# Tuning an antibody Fv against bacterial thioredoxin 1

The target was bacterial thioredoxin 1, a small protein that reduces disulfide bonds in other proteins.

Target sequence: MAQTLDDLIRTSELPVFIDFWADWCGPCKMVAPSVKQLASEFKGRLIVVKVNVDQQPDAAARFQVQGIPALMLFVGGQLKWRTAGAIPYQQMRQEVLKAIG

The binder was an antibody Fv, made of the variable domains of a heavy chain (HC) and a light chain (LC).

Starting binder: VH: QVQLQQSGPRLVRPSQTLSLTCAISGDSVSSKSAAWSWIRQSPSRGLEWLGRTFPYRKSGDDYAVSVKSRITVNPDTSRNQFTLQLNSVTPEDTALYYCARGEMTDQSNFHYFDYWGQGTLVTVSS VL: QSALTQPASVSGSPGQSITISCTGTSSNILRMSFVSWYQQHPDKAPKVLLYENSKRPSGVSSRFSGSKSGNTASLTISGLQAEDQADYHCSSNLNIRTLVFGGGTKLTVL

Modelled complex:
Amino acid sequence: MAQTLDDLIRTSELPVFIDFWADWCGPCKMVAPSVKQLASEFKGRLIVVKVNVDQQPDAAARFQVQGIPALMLFVGGQLKWRTAGAIPYQQMRQEVLKAIG
Amino acid sequence: QVQLQQSGPRLVRPSQTLSLTCAISGDSVSSKSAAWSWIRQSPSRGLEWLGRTFPYRKSGDDYAVSVKSRITVNPDTSRNQFTLQLNSVTPEDTALYYCARGEMTDQSNFHYFDYWGQGTLVTVSS
Amino acid sequence: QSALTQPASVSGSPGQSITISCTGTSSNILRMSFVSWYQQHPDKAPKVLLYENSKRPSGVSSRFSGSKSGNTASLTISGLQAEDQADYHCSSNLNIRTLVFGGGTKLTVL
Repeated sequence: MAQTLDDLIRTSELPVFIDFWADWCGPCKMVAPSVKQLASEFKGRLIVVKVNVDQQPDAAARFQVQGIPALMLFVGGQLKWRTAGAIPYQQMRQEVLKAIG
Repeated sequence: QVQLQQSGPRLVRPSQTLSLTCAISGDSVSSKSAAWSWIRQSPSRGLEWLGRTFPYRKSGDDYAVSVKSRITVNPDTSRNQFTLQLNSVTPEDTALYYCARGEMTDQSNFHYFDYWGQGTLVTVSS
Repeated sequence: QSALTQPASVSGSPGQSITISCTGTSSNILRMSFVSWYQQHPDKAPKVLLYENSKRPSGVSSRFSGSKSGNTASLTISGLQAEDQADYHCSSNLNIRTLVFGGGTKLTVL
């Protein structure tokens, strides 16, 4: 639920990394292994959430997702970084490291 | 080579339905990488994207807010074409209508219109 | 009224460089999106010049370049030629489901 996602972002003590995606999105499939790698590398230090925009269209709208994949990083309820489109793993990693410290 | 060929009437009376067809060669209307749009152009509004069909997507079709109560864009896989139906037209719907293929990039679902039909000038008048 | 604002017209002389801007009417429209640019000669359908802010399709001259900074995208035409006289349109996703065009810019080559 979109409200559940907002609650996680607001209350989480760990950074929250969000991957907005859909089954029909080829670039989303290209990004998925990198998001999985990020979740594995930062296990215990990062919460990774995948949001299917067809299943949760209201969440996509509230977060102003204009296209997918869309990646977002929240710390302490605050958006620290977002991007549009597929990016390499190392770019995702750099943004997570900046946010964690 | 992808080509889009438009057909349909050039004169429609107010309150009637405007129907246009876009036949596709060199690609499939069911392509997973493409979306199929209708775009119109007038001196007062410039280029105006109206809507598209994503035949491979389950969440329905995408329509501009300004026309969403009156528009339907349908694929026809058997004829490899797609159509525009715009109900209850007024003279403000007078425009040059284009169909276009929206190509999805390898980085995102942001589409750009790489192939366009020839244009059909539709006049809405009594 | 479009969510993307372009100047109504620009002009330049042959050999000069010119830039056409495309700005979101609210501050976040283009920050997280990709912009495409189209050239349209009179009585012709638009033709894509750039996509994903700066990428050129095959067959488009390297004289056309693009950039995006924050909420503003720019199309730059270097080495201006008479054939560049045309209308130029920007476009972007407004959200996942909808797209928008800018109001268009008429380029006059003097």

The site on the target consisted largely of loops. It took in the stretch from W24 to M30, the segment from Q64 to P69 with nearby V53, D54 and A60, and a strand and loop running from R82 to A86.

Every structure, gain, loss and tie described here was a computational estimate rather than a measurement. Each round mutated the best design so far, called the incumbent, and was judged against it. Binder residues carry an HC or LC label, and numbering runs sequentially along each chain instead of following an antibody scheme.

## Round 1: LC F34T

With LC F34T in place, the binder was predicted to underperform the incumbent. LC F34, in CDR-L1, had rested against target G85. Glycine has no side chain, so it leaves backbone exposed for a flat ring to cover. Threonine is short and branched and probably could not cover the same surface, although the variant gave no reliable pose to confirm this. The starting design remained the incumbent.

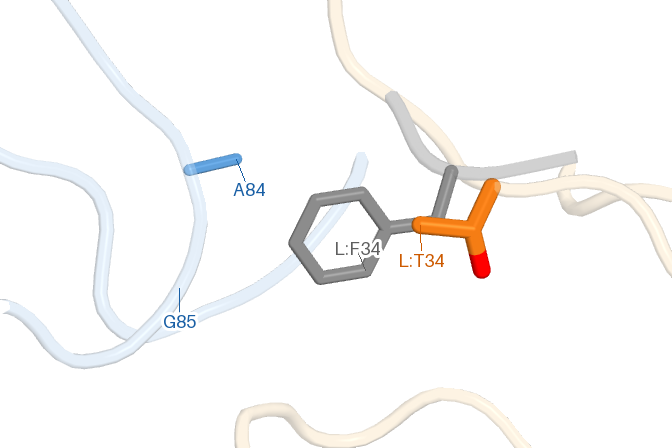
LC F34T beside target A84 and G85, with the old side chain in gray, the new one in orange and target residues in blue. Each close-up shows one of several predicted models, with close polar atoms joined by dashes; the description keeps to bonds found in a majority of the models.

## Round 2: LC S33T

Predicted binding to the target was preserved under LC S33T. The serine in CDR-L1 had only grazed target Q66, whereas threonine, with its extra methyl group, packed against it. The closer contact brought no clear advantage, so the mutation was not carried forward.

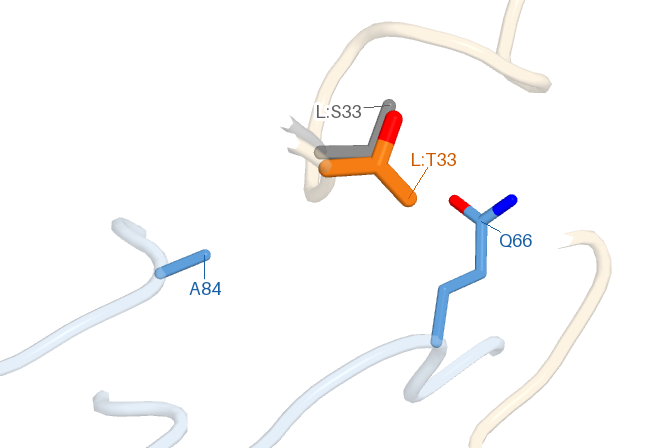
LC S33T with target Q66 and A84.

## Round 3: HC Q107F/LC I96H

The HC Q107F/LC I96H variant was computed to be a far looser binder than the incumbent. HC Q107, in CDR-H3, had formed a backbone-to-backbone hydrogen bond with target A86. LC I96, in CDR-L3, had packed against target V53, V65 and Q66, and its backbone had bonded to that of Q66.

The variant could not be placed with confidence. Polar histidine plausibly suited the valine-lined patch less well than isoleucine, and phenylalanine may have disturbed CDR-H3, but their effects could not be separated. Neither was kept.

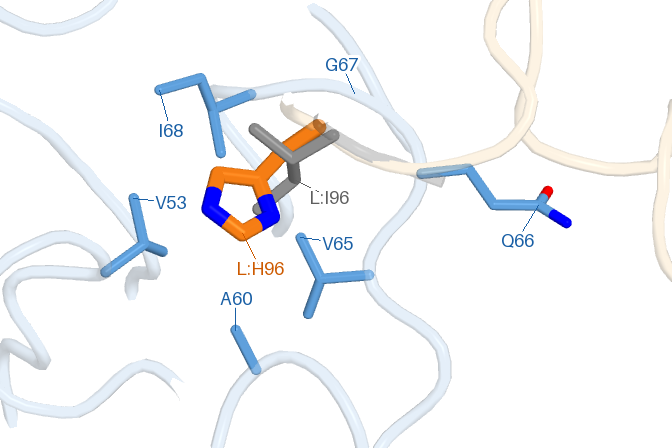
LC I96H among target V53, A60 and V65 to I68.

## Round 4: LC F34N

In the computational screen, LC F34N was predicted to weaken binding. It again removed the ring that lay against target G85, and again no dependable pose emerged. Asparagine and threonine differ in shape but are both small and polar, so their shared result suggested that this position benefited from a broad, nonpolar surface. Phenylalanine stayed.

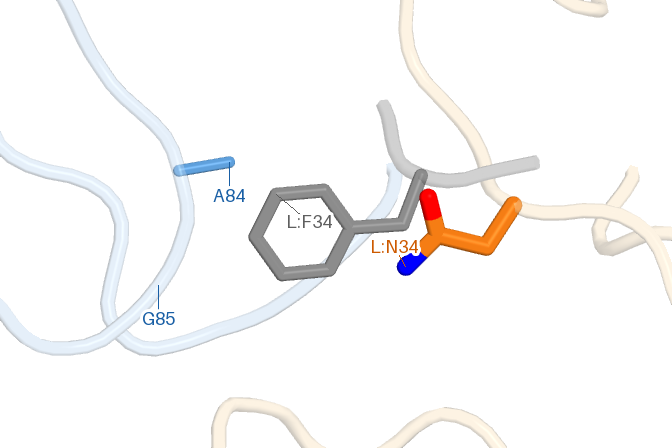
LC F34N with target A84 and G85.

## Round 5: HC M104L/LC L94N

Engineered into the incumbent, HC M104L/LC L94N loosened modelled binding. HC M104, in CDR-H3, had leaned on target W24 and P27, while LC L94, in CDR-L3, had hydrogen-bonded to target Q66 through its backbone.

The new contacts were too uncertain to read. Branched leucine may have fitted less easily than flexible methionine, or asparagine may have altered the loop shape that presented the backbone to the target. Both mutations were dropped.

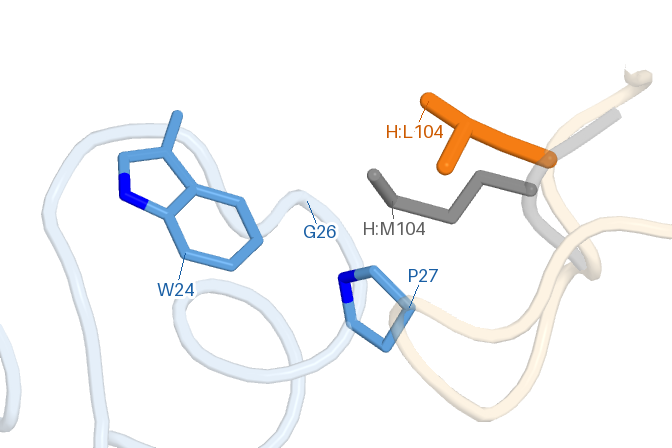
HC M104L near target W24, G26 and P27.

## Round 6: HC T105Y/Q107L

The HC T105Y/Q107L variant was predicted to lose a great deal of affinity. HC T105 had made only glancing contact with target P27, and HC Q107 had supplied the backbone bond to target A86. With no trustworthy pose, the cause stayed open. Adding a bulky ring and removing a polar amide so close together might have changed how CDR-H3 lay across the site. The incumbent stood.

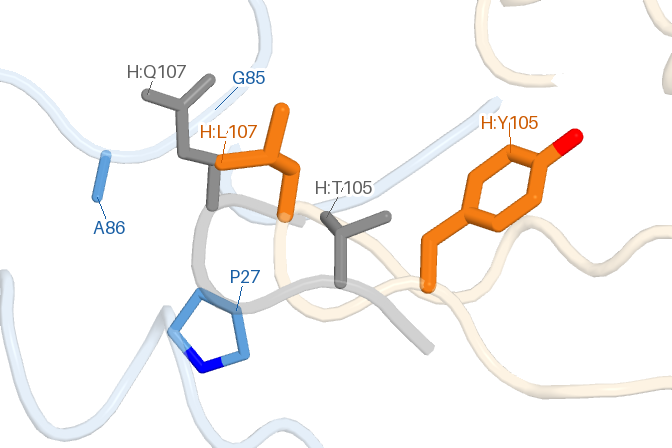
HC T105Y/Q107L with target P27, G85 and A86.

## Round 7: LC N28D/I96L

With LC N28D/I96L in place, the binder outperformed the incumbent in the predictions. At LC position 28, aspartate brushed target Q64 and Q66 just as asparagine had. LC L96 kept the packing against target V53, V65 and Q66 and extended it to G67 and I68, although its backbone bond to Q66 was no longer seen.

Leucine branches one carbon farther from the backbone than isoleucine, which may have fitted this largely nonpolar patch better. The new charge at LC position 28 could also have contributed, since neither mutation was tried alone. Both entered the new incumbent.

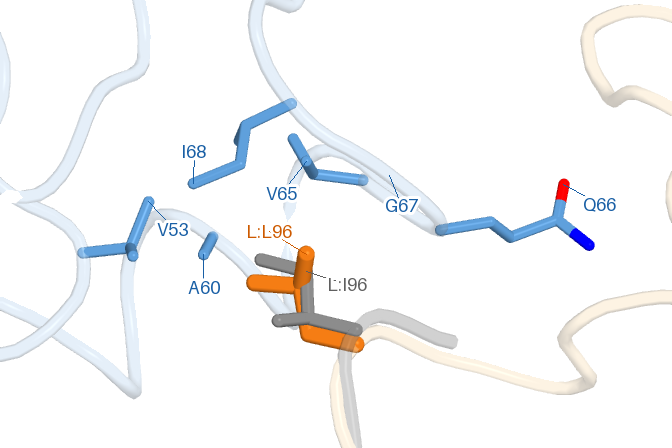
LC I96L among target V53, A60 and V65 to I68.

## Round 8: HC M104Q/Q107Y

Modelled binding was impaired under HC M104Q/Q107Y. In the incumbent, HC M104 only skimmed target W24, G26 and P27, and its glutamine replacement packed against P27. HC Y107 retained the backbone bond to target A86. These contacts did not explain the decline, and they showed that keeping that bond was no guarantee of a good result. The pair was set aside.

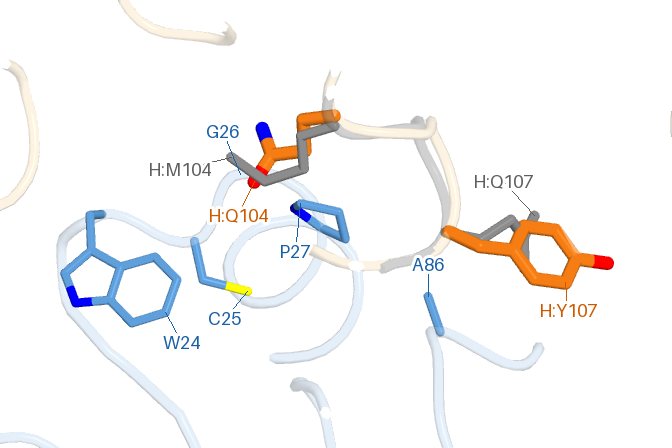
HC M104Q/Q107Y with target W24 to P27 and A86.

## Round 9: HC K58P/M104Q

HC K58P/M104Q gave a binder expected to be tighter than the incumbent. HC K58, in CDR-H2, had made no lasting contact, whereas proline lightly touched target W24 and D54. HC Q104 grazed target W24, G26 and P27 as methionine had, and C25 as well.

Proline restricts the backbone and may have steadied CDR-H2, while also removing a positive charge. HC M104Q had now appeared in both a loss and a gain, which suggested that its partner mutations mattered and left its own effect unresolved. Both mutations were carried forward.

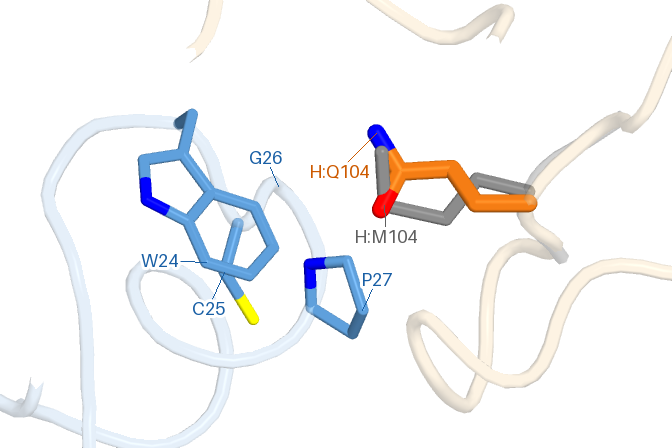
HC M104Q beside target W24, C25, G26 and P27.

## Round 10: LC L94H

The screen predicted that LC L94H would weaken binding. LC L94 by now made only faint contact with target Q66, and the histidine variant formed a backbone hydrogen bond to that residue. This apparent gain did not account for the outcome. Together with the asparagine tried in round 5, the result hinted that leucine helped support CDR-L3 in a way polar side chains did not. Leucine was retained.

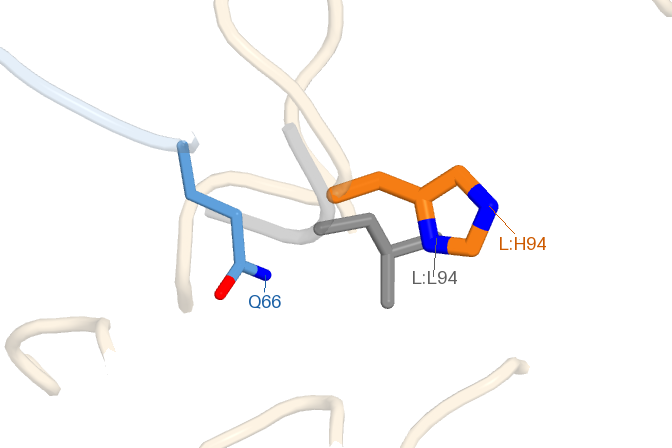
LC L94H with target Q66.

## Round 11: HC F110G/LC S33A

Introduced into the incumbent, HC F110G/LC S33A loosened predicted binding. HC F110, in CDR-H3, had packed against target Q66, G67 and A84, and glycine held no consistent contact there. At LC position 33, alanine grazed target Q66 much as serine had.

Losing the ring was the likelier cause, since glycine both leaves a gap and makes a loop more flexible, but the round did not isolate it. Neither mutation was adopted.

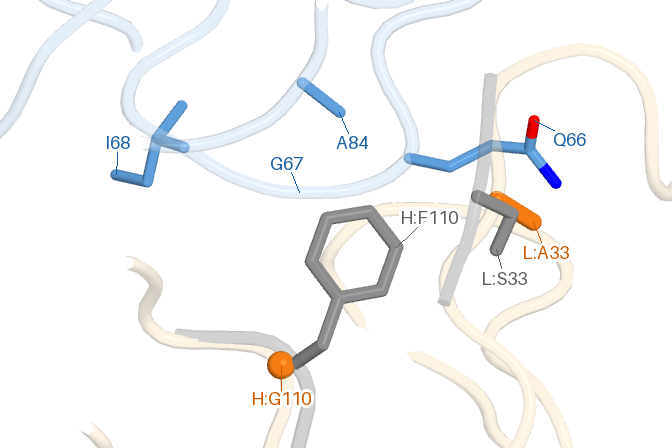
HC F110G/LC S33A with target Q66, G67, I68 and A84.

## Round 12: LC M32N

The LC M32N variant was predicted to gain affinity. Methionine in CDR-L1 had lain against target R82 and T83, while the shorter asparagine packed against R82 alone. A compact amide may have suited the surroundings of a charged arginine better than a long, nonpolar chain, although no new hydrogen bond appeared. The gain belonged to this single mutation, and the variant became the incumbent.

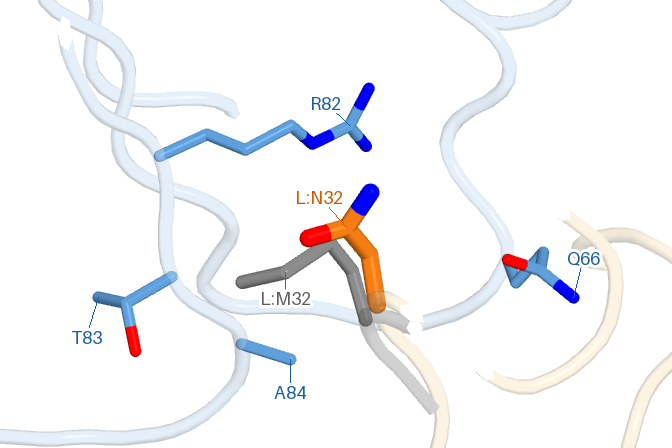
LC M32N near target Q66, R82, T83 and A84.

## Round 13: HC Y56F

With HC Y56F in place, the binder was computed to outperform the incumbent. The tyrosine in CDR-H2 had packed against target W24, and phenylalanine, lacking the hydroxyl, only brushed it.

Contacts also shifted in CDR-H3. HC Q104 gained a hydrogen bond to the backbone of target W24 and packing against P27, and HC D106 settled against target M30. Meanwhile, HC N109 lost its packing and backbone-to-backbone bond with target I68, and HC F110 lost its packing against target Q66. Removing the hydroxyl may therefore have helped indirectly, by letting CDR-H3 shift toward the target's W24 to M30 stretch. The mutation was kept.

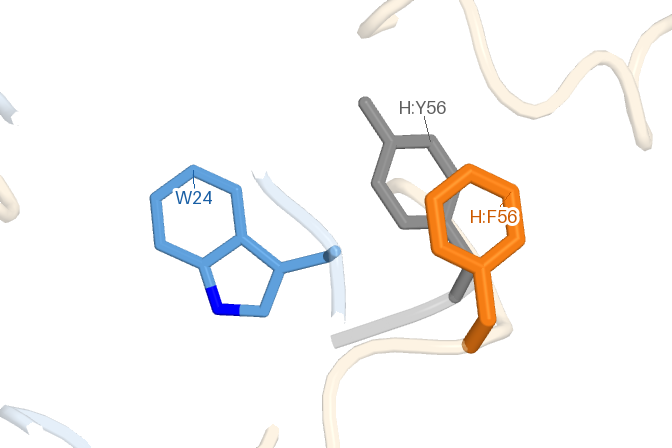
HC Y56F beside target W24.

## Round 14: HC N109H/LC F34R

Predicted binding suffered under HC N109H/LC F34R. HC N109 had packed against target W24, C25 and P27 while its side chain bonded to the backbone of I68. Histidine packed against target W24, C25 and I68 and bonded to I68 through its own backbone instead. LC R34 exchanged the ring's packing against target A84 and G85 for a hydrogen bond to the A84 backbone.

HC F110 regained contact with target Q66, G67 and A84, but the HC Q104 and HC D106 contacts acquired in round 13 disappeared. The new interactions apparently did not repay those lost, and the incumbent was unchanged.

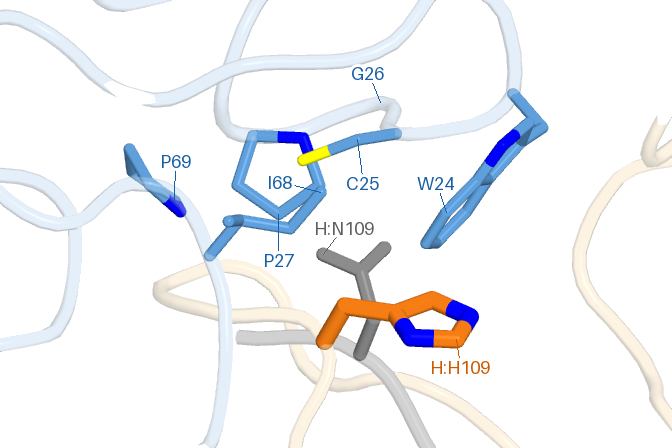
HC N109H with target W24 to P27, I68 and P69.

## Round 15: HC Q107S/N109S

HC Q107S/N109S yielded a binder predicted to be far looser than the incumbent. HC S109 kept no steady contact where asparagine had linked the target's W24 region to I68. The backbone bond at HC position 107 moved from target A86 to I68, suggesting that CDR-H3 had slipped across the site.

HC D106 also came away from target M30, and LC F34 from target G85. Hydrogen bonds gained from LC N93 and LC L94 to target Q66 evidently did not compensate. Both serines were rejected.

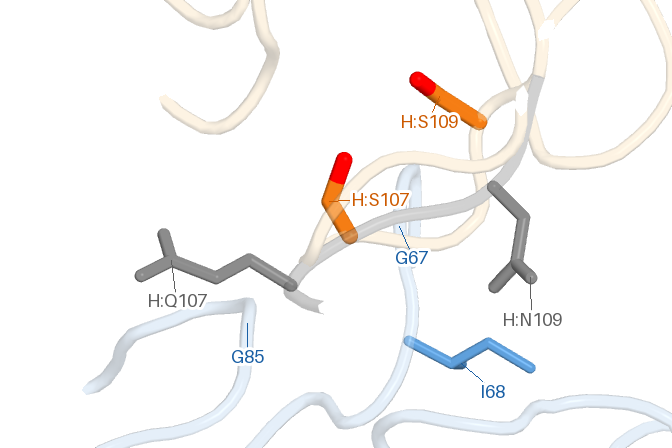
HC Q107S/N109S with target G67, I68 and G85, shown with the old binder laid onto the new pose.

## The final design

The best design overall came from round 13. It carried HC Y56F/K58P/M104Q and LC N28D/M32N/I96L, was predicted to bind far better than the start, and had a confidently modelled interface.

Final binder: VH: QVQLQQSGPRLVRPSQTLSLTCAISGDSVSSKSAAWSWIRQSPSRGLEWLGRTFPFRPSGDDYAVSVKSRITVNPDTSRNQFTLQLNSVTPEDTALYYCARGEQTDQSNFHYFDYWGQGTLVTVSS VL: QSALTQPASVSGSPGQSITISCTGTSSDILRNSFVSWYQQHPDKAPKVLLYENSKRPSGVSSRFSGSKSGNTASLTISGLQAEDQADYHCSSNLNLRTLVFGGGTKLTVL

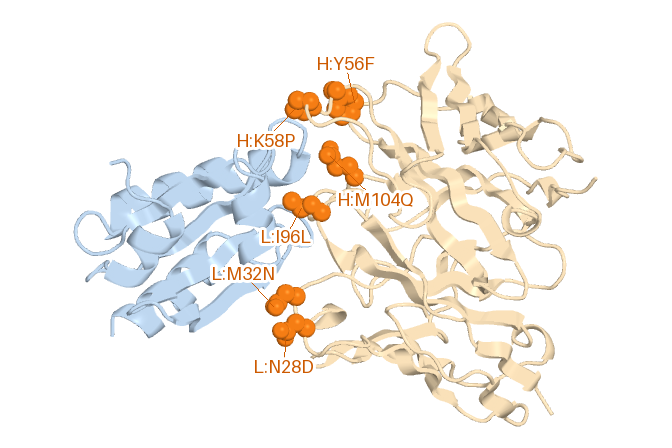
The whole final complex, with the target in pale blue, the binder in pale orange and the side chains that differ from the start as orange spheres.

## What this target wants from a binder

The predictions favored a CDR-H3 that met exposed target backbone with hydrogen bonds. The amides of HC Q104 and HC N109 bonded to the backbones of target W24 and I68, respectively, and HC Q107 paired its own backbone with that of target A86. Around them, HC F54 and HC F110 set aromatic rings against target W24, HC D106 met target M30, and HC P58 met target D54. At HC position 56, phenylalanine was preferred to tyrosine.

On the light chain, the predictions favored an aromatic LC F34 over target A84 and G85, an aliphatic LC L96 in the patch formed by target V53, V65 and I68, and a compact, polar LC N32 beside target R82. The backbones of LC I29 and LC N93 held target Q66, while neighboring LC position 33 tolerated either serine or threonine.

The predictions argued against small polar residues at LC position 34 and polar replacements for LC L94. They also disfavored histidine at LC position 96, glycine at HC position 110, and every tested replacement of HC Q107 or HC N109, though that evidence came only from paired mutations. An extra contact or hydrogen bond was not enough to signal a gain, so a side chain is best judged by how it suits its patch and what happens to the rest of the interface.